# Mutating a minibinder against a plasmid pRiA4b Orf3-like protein

The target was a plasmid pRiA4b Orf3-like domain-containing protein from an unclassified Alteromonas.

Target sequence: MKNAHFILDIHLKNVSSPLVRRVISVPQNITLIKLSKVINEAMGWYGYHLHMFTFGDEHYGEVFDLNDDYLIDQRRKQLQKLLGGSKRFTYIYDFGDHWEHQIFVKESTQLPPHPFFIISADGECPPEDCGGEPGYEELKRVISDPEDEEYEEMIEWCGEDFDPYHVDLSRIQERLNCIK

Starting binder sequence: QLTRSEFYARLREQAYQQPPSKGGPAAIRLTRAAIARLERLVEEARADGDTEDAEFLSFRLEVNQIRLERLEAQ

A model of the two together, with the target as the first chain:
């Protein structure tokens, strides 16, 4: 089916208050390179950092050292072929902050309005480079306390409009529409 | 075949290739909070005898220490 899609239910591991979740539609034959861009845009990651996909015991990403036996080169790899009927995989963005996305997969034959389509979203993306879950917990603590000596600096750093509980589906879809 | 911890040890050398983070007192505070938490997690993993997890967490700790160094140099 040339128009067959996967529905990806993406959960950001170890993040709560609020949970961070994205449900998106992608073509089943999407390449891993394109998929990393799609996940990053659905979340709000800027894409400055390395990433890794994991399917079972196999890890895919950008390979720097040709004698490296841990990562399989992600180039020309398609999601459908790597899944092989499995219903889940993981995506790690930023090996330092270590944002693990746990992704659950369903098949769909519905034709979405766009090849990369956001169906639903919960929780705003943690700000880039905030120090992973531990940094994000500190960020949320500071912005919740106007008496913290760094309250105003933190509001400016993460953006005055940043709200952990608010996410704008239309803005996500606009970003997805820009992926070629 | 590299282990996870050996792979992460190699990535340590790549940490300086990351683009500069948005800086300032907020970024420094957040990075210090991450370091403090990771230090505790490393200690816990070592106390539990989980050497693979301890090495993995030590890598994350080192990346954040490099980030802090770069932020403080701005």
């Amino acid at each position: 089916m040339k128009n067959a899609h996967f529905i990806l239910d993406i959960h950001l591991k170890n993040v709560s208050s609020p949970l961070v979740r994205r449900v998106i539609s992608v073509p089943q034959n999407i390449t891993l390179i394109k998929l990393s861009k799609v996940i990053n845009e659905a979340m709000g990651w800027y894409g400055y950092h390395l990433h890794m996909f994991t399917f079972g015991d196999e890890h895919y990403g950008e390979v720097f050292d040709l004698n490296d036996d841990y990562l399989i080169d992600q180039r020309r790899k398609q999601l459908q072929k790597l899944l092989g009927g499995s219903k889940r995989f993981t995506y790690i963005y930023d090996f330092g902050d270590h944002w693990e996305h746990q992704i659950f997969v369903k098949e769909s034959t519905q034709l979405p309005p766009h090849p990369f389509f956001i169906i639903s979203a919960d929780g705003e993306c943690p700000p880039e480079d905030c120090g992973g879950e531990p940094g994000y917990e500190e960020l949320k603590r500071v912005i919740s306390d106007p008496e913290d000596e760094e309250y105003e600096e933190m509001i400016e750093w993460c953006g005055e409009d940043f709200d952990p509980y608010h996410v704008d589906l239309s803005r996500i879809q606009e970003r997805l529409n820009c992926i070629k | 075949q590299l282990t996870r911890s050996e792979f992460y040890a190699r990535l340590r050398e790549q940490a300086y290739q990351q683009p500069p983070s948005k800086g300032g007192p907020a970024a420094i505070r957040l990075t210090r909070a991450a370091i403090a938490r990771l230090e505790r997690l490393v200690e816990e993993a070592r106390a539990d005898g989980d050497t693979e997890d301890a090495e993995f967490l030590s890598f994350r700790l080192e990346v954040n220490q490099i980030r802090l160094e770069r932020l403080e140099a701005q």

All structures and binding outcomes described here were computed, and no affinity measurement supports them.

Mutant 1. The mutation p.Arg37Asp reversed a charge in the binder's second helix, where the arginine had rested against target Pro134. It was predicted to improve binding, and this mutant became the running best. The aspartate kept the Pro134 contact but lay near target Glu133, a pairing of like charges that would ordinarily be unfavorable, so the local contacts did not explain the gain. Changes elsewhere may have contributed: binder Arg10 formed a salt bridge with target Asp68, binder Gln18 hydrogen-bonded to the backbone of target Tyr48, and binder Ala26 met target Glu153.

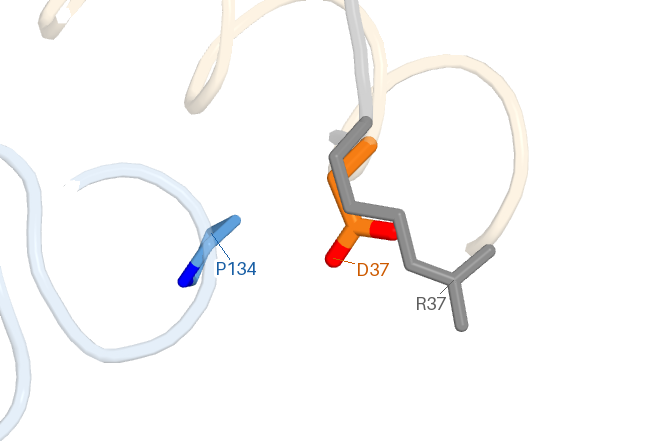
The p.Arg37Asp site beside target Pro134, with the old side chain in gray, the new one in orange and the target in blue. Only one of the repeated predictions is pictured each time, with dashes for its possible hydrogen bonds; the text follows the consensus of the predictions, so the two can differ.

Mutant 2. The mutations p.Glu6Arg and p.Glu72Arg replaced glutamates in the first and third helices, neither of which had touched the target consistently. The variant's modelled engagement with the target remained steady, and the running best was kept. Arg6 hydrogen-bonded to the backbone of target Asn67, Arg72 found no lasting partner, and binder Arg60 lost a hydrogen bond to the backbone of target Gly96. Although the target is acidic, added positive charge at the edge of the interface seemed to offer little.

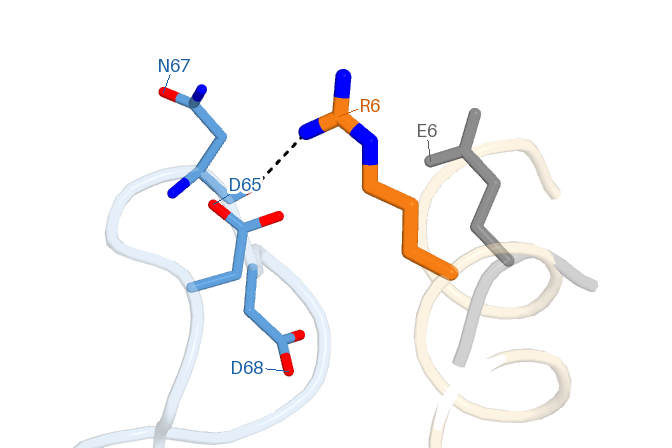
The p.Glu6Arg site with target Asp65, Asn67 and Asp68.

Mutant 3. This mutant combined p.Leu2Phe and p.Arg67His. Leu2, near the binder's N terminus, had lain against target Asp68, while Arg67 in the third helix had formed salt bridges with target Asp94 and Asp97. Put simply, the pair was predicted to make the binder stick less tightly, and it was dropped. Neither new residue held a stable contact, and the Arg10 and Gln18 bonds gained in mutant 1 disappeared. Histidine is shorter than arginine and mostly uncharged at neutral pH, which makes the lost salt bridges a plausible cause, though Phe2 may have shared the blame.

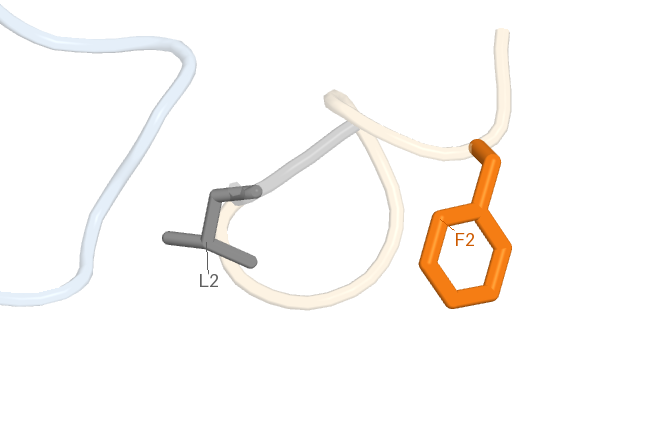
The p.Leu2Phe site, with the old binder laid onto the new pose and no target residue near enough to draw.

Mutant 4. Here p.Lys22Glu accompanied p.Arg67Leu. Lys22, in the loop before the second helix, had lain against target Trp157 and hydrogen-bonded with it, and Arg67 had paired with target Asp94 and Asp97. The mutations were expected to impair binding severely and were discarded. The binder adopted a different pose, in which Glu22 only grazed target Gly96 and Leu67 rested against that same glycine. Removing positive side chains from separate parts of the interface, while adding an acid against an acidic target, may have undermined the original arrangement. Their individual effects could not be separated.

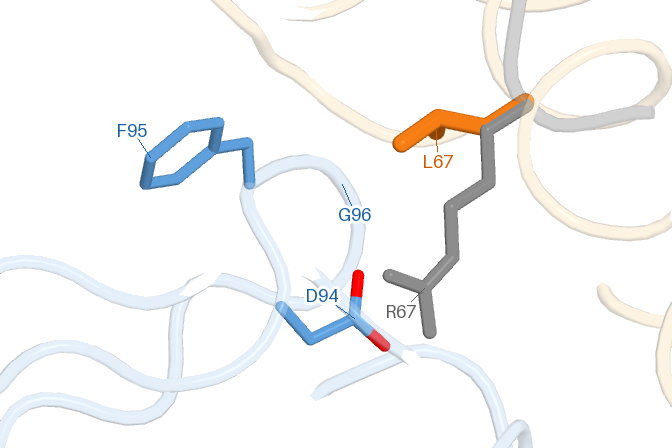
The p.Arg67Leu site with target Asp94, Phe95 and Gly96, the old binder laid onto the new pose.

Mutant 5. Both p.Pro25Glu and p.Leu30Gln fell in the second helix. Pro25 had touched target Glu153, and Leu30 had filled a pocket lined by target Cys130, Gly135, Glu138, Leu139, Met154 and Trp157. The variant's computed engagement faded sharply, so the running best stood. Gln30 stayed in the pocket but no longer reached Glu138 or Leu139, and Glu25 sat against Glu153. Binder Lys22 also lost a backbone hydrogen bond to Trp157, and binder Arg29 its salt bridge to target Asp148. A polar amide in a largely hydrophobic pocket was a likely cost, as was placing one acid beside another.

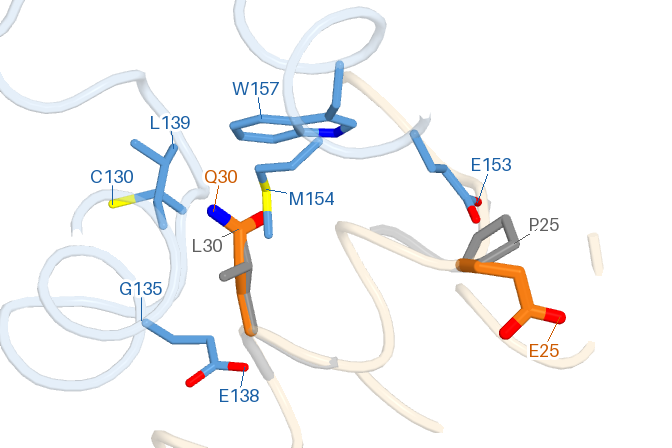
The p.Leu30Gln and p.Pro25Glu sites with target Cys130, Gly135, Glu138, Leu139, Glu153, Met154 and Trp157.

Mutant 6. The single mutation p.Arg67Tyr put an aromatic ring in place of the arginine that had bridged to target Asp94 and Asp97. In the prediction, it made the binder stick far less tightly, and it was not retained. Tyr67 merely brushed target Asp129. Binder Ser21 gained a hydrogen bond to that aspartate, but binder Gln14 left target Leu50, and binder Gln18 lost its bond to the Tyr48 backbone. Because nothing else was mutated, this result isolated position 67 and suggested that the cluster of aspartates needed a long, positively charged partner.

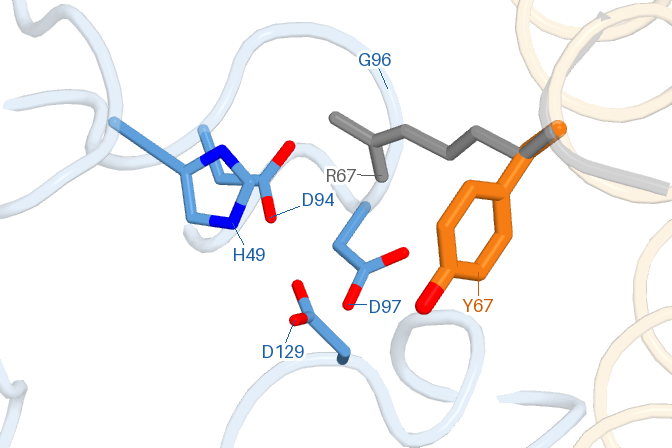
The p.Arg67Tyr site with target His49, Asp94, Gly96, Asp97 and Asp129.

Mutant 7. The mutations p.Ala33Ile and p.Val63Leu enlarged nonpolar residues in the second and third helices. Ala33 had touched target Glu138, and Val63 had touched target Gly96. Together they were predicted to improve binding, and both joined Asp37 in the new running best. Each kept its old partner and extended its reach, Ile33 to target Pro134 and Leu63 to target Phe95. Binder Ser21 and Arg67 also gained contacts with target Asp129, although Gln18, Ala26 and Arg29 each gave up a contact. Fuller coverage of the proline and phenylalanine rings was a reasonable explanation, but neither mutation was tested alone.

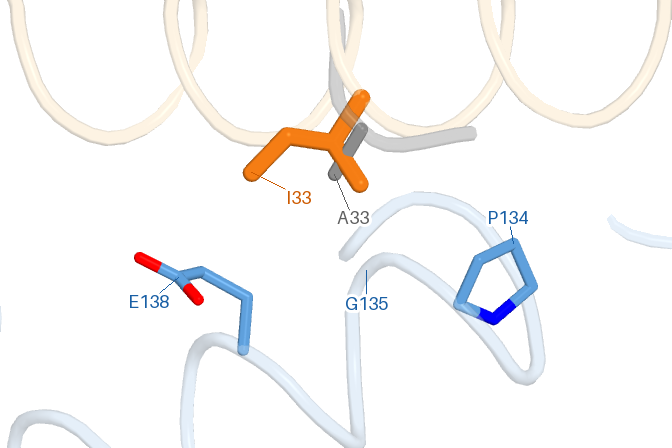
The p.Ala33Ile site with target Pro134, Gly135 and Glu138.

Mutant 8. The mutation p.Arg4Tyr altered a first-helix residue that had leaned on target Tyr70. Predicted engagement held steady, and the running best kept its arginine. The new ring made only glancing contact with Tyr70. Elsewhere, binder Leu11 reached target Leu50, binder Phe59 left target Phe95, and binder Glu6 came close to the like-charged target Asp65. Position 4 appeared to contribute little, since loosening its contact had no evident cost.

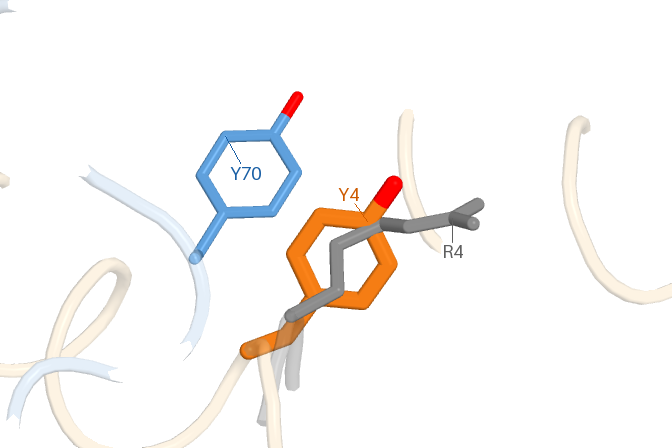
The p.Arg4Tyr site beside target Tyr70.

Mutant 9. This mutant paired p.Lys22Pro with p.Leu30Ala. Lys22 had bonded with target Trp157, and Leu30 had occupied the pocket bordered by that tryptophan, Met154 and Leu139. The binder was predicted to stick much less tightly, and both mutations were set aside. Ala30 touched only target Cys130, while Pro22 left Trp157 and skimmed target Tyr48 and Asp129. Binder Ala27 lost Trp157 as well. Alanine was presumably too small to fill the pocket, and proline, which lacks a backbone NH and restricts the chain, may have reshaped the loop. Either could have loosened the grip on the tryptophan.

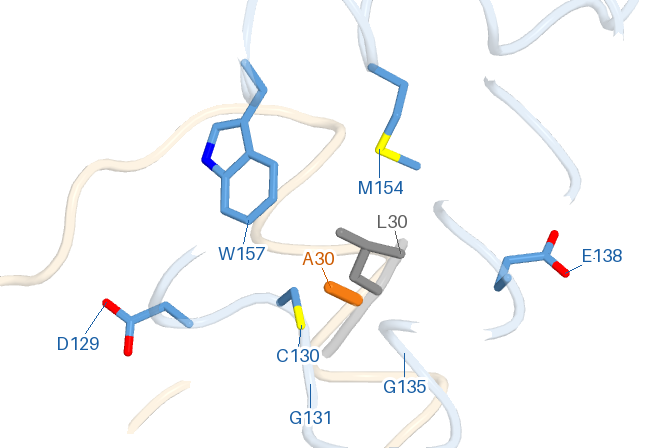
The p.Leu30Ala site with target Asp129, Cys130, Gly131, Gly135, Glu138, Met154 and Trp157.

Mutant 10. The mutations p.Arg10Ser and p.Ala26Ser introduced serines into the first and second helices. In the running best, Arg10 had rested on target Leu66, and Ala26 on target Met154 and Trp157. The pair made no clear difference to predicted binding and was not carried forward. Ser10 hardly reached target Phe64 and Asp65. Ser26 preserved the alanine's contacts and added hydrogen bonds to the backbone of target Glu153 and Met154, while binder Thr3 and Phe7 made further contacts. Both sites may have been tolerant, or a gain at one may have offset a loss at the other.

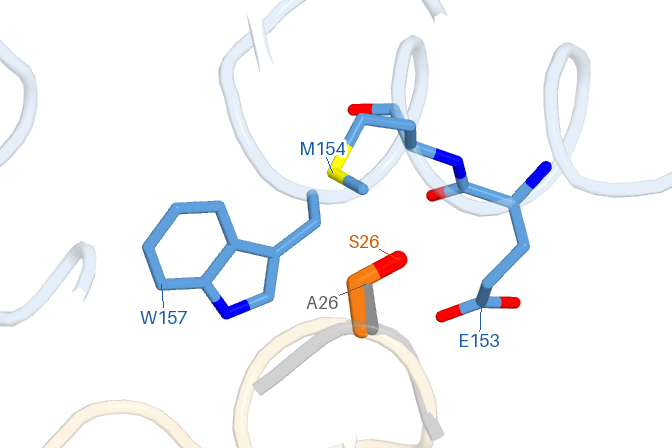
The p.Ala26Ser site with target Glu153, Met154 and Trp157.

Mutant 11. The mutation p.Phe56Tyr added a hydroxyl to a third-helix ring that had lain against target His98. The variant's modelled engagement stayed level, leaving the running best unchanged. Tyr56 maintained the contact and hydrogen-bonded to the histidine, and binder Arg60 bonded to the backbone of target Gly96. Polar groups must give up bonds with water to pair with each other, which may be why these additions brought no clear benefit.

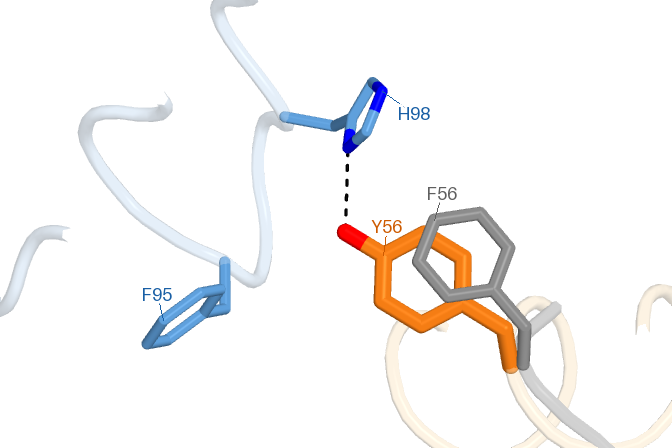
The p.Phe56Tyr site with target Phe95 and His98.

Mutant 12. The mutation p.Gln14His changed a first-helix residue that had touched target Phe64. Put simply, the binder was expected to stick much as before, and the glutamine stayed. His14 contacted target Leu50 as well as Phe64. The two side chains are polar and of similar size, so the ring probably covered this hydrophobic patch about as well as the amide had.

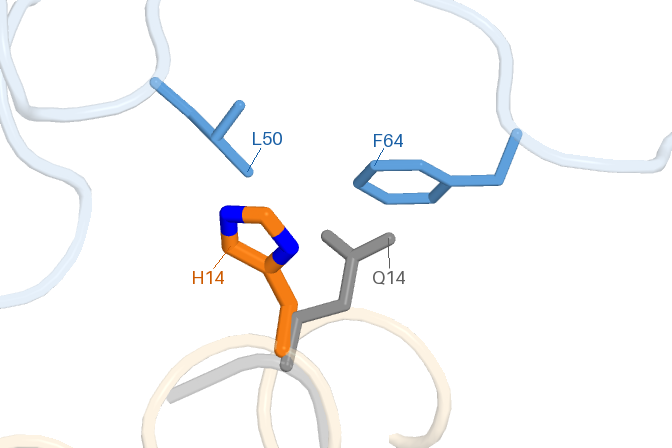
The p.Gln14His site with target Leu50 and Phe64.

Mutant 13. The mutation p.Pro25Lys placed a positive charge early in the second helix, where proline had touched target Glu153. It left computed binding about the same and was not adopted. Lys25 kept the contact and formed a salt bridge with the glutamate. Such a pair may be worth little when it is exposed to water and restrains a flexible lysine.

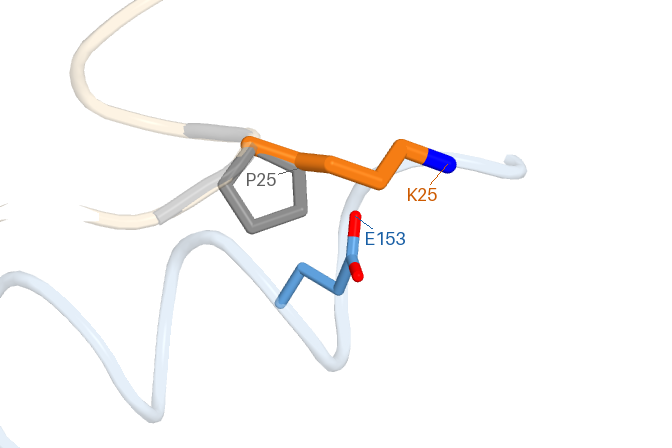
The p.Pro25Lys site beside target Glu153.

Mutant 14. This mutant brought together p.Glu6Arg and p.Gln14His in the first helix. Glu6 had lacked a regular partner, and Gln14 had touched target Phe64. Engagement was predicted to remain steady, and the running best again stood. As before, Arg6 bonded to the backbone of target Asn67, and His14 lay against Leu50 and Phe64. Binder Gln18 regained its bond to the Tyr48 backbone, while binder Phe59 lost target Phe95. The new contacts were reproducible but apparently too modest to matter, even in combination.

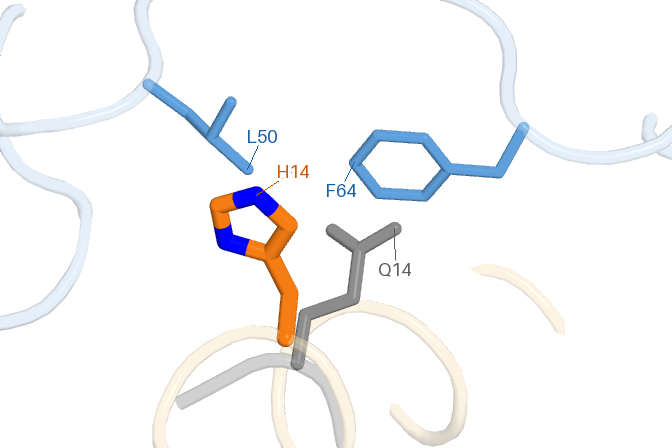
The p.Gln14His site in the double mutant, with target Leu50 and Phe64.

Mutant 15. Here p.Arg10Met was combined with p.Arg67Tyr. Arg10 had rested on target Leu66, and Arg67 in this running best had formed salt bridges with target Asp94, Asp97 and Asp129. The mutations were predicted to make the binder stick less tightly and were not kept. Met10 settled on target Phe64, and Tyr67 lay against Asp129 and hydrogen-bonded to it. Binder Lys22 lost a backbone hydrogen bond to Trp157, and Phe59 left Phe95. A neutral hydroxyl probably could not replace the charge pairs. The predicted loss was milder than in mutant 6, but both the background and the accompanying mutation differed, so the reason was uncertain.

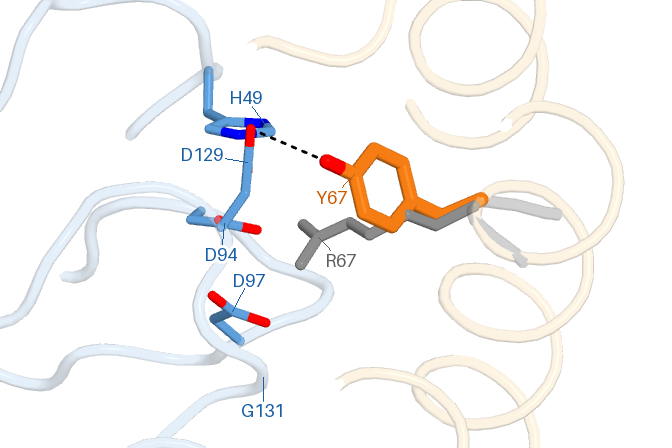
The p.Arg67Tyr site with target His49, Asp94, Asp97, Asp129 and Gly131.

The best design overall was mutant 7, carrying p.Ala33Ile, p.Arg37Asp and p.Val63Leu. It was predicted to bind better than the starting design, and its interface was modelled with confidence.

Final binder sequence: QLTRSEFYARLREQAYQQPPSKGGPAAIRLTRIAIADLERLVEEARADGDTEDAEFLSFRLELNQIRLERLEAQ

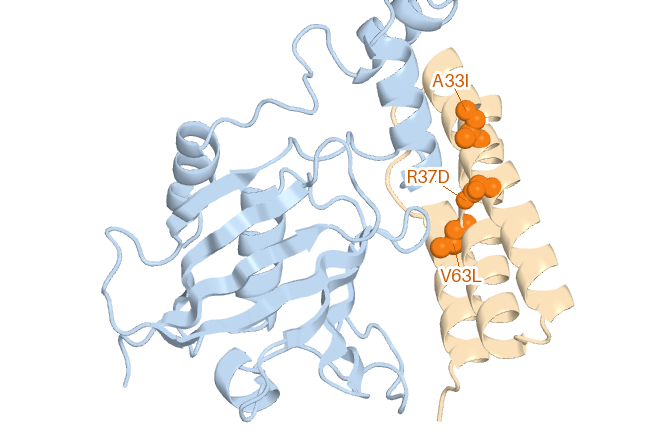
The whole final complex, with the target in pale blue, the binder in pale orange and the side chains that differ from the start as orange spheres.

The predictions most clearly favored arginine at binder position 67, facing target Asp94, Asp97 and Asp129, since every mutant with histidine, leucine or tyrosine there fared worse. They also favored a hydrophobic residue of leucine's size at position 30, in the pocket by target Leu139, Met154 and Trp157, with Lys22 holding the same tryptophan, although those two positions were only mutated alongside others. Ile33 and Leu63 were favored as a pair, covering target Pro134 and Phe95, and aspartate was preferred to arginine at position 37 for reasons that remained unclear.

The substitutions tried at binder positions 4, 6, 14, 26, 56 and 72, and lysine at 25, brought no predicted gain, even when they added hydrogen bonds or a salt bridge. On the whole, the predictions favored well-filled nonpolar contacts and a positive charge at the aspartate cluster. They argued against removing that charge, making position 30 small or polar, or placing glutamate or proline at position 22.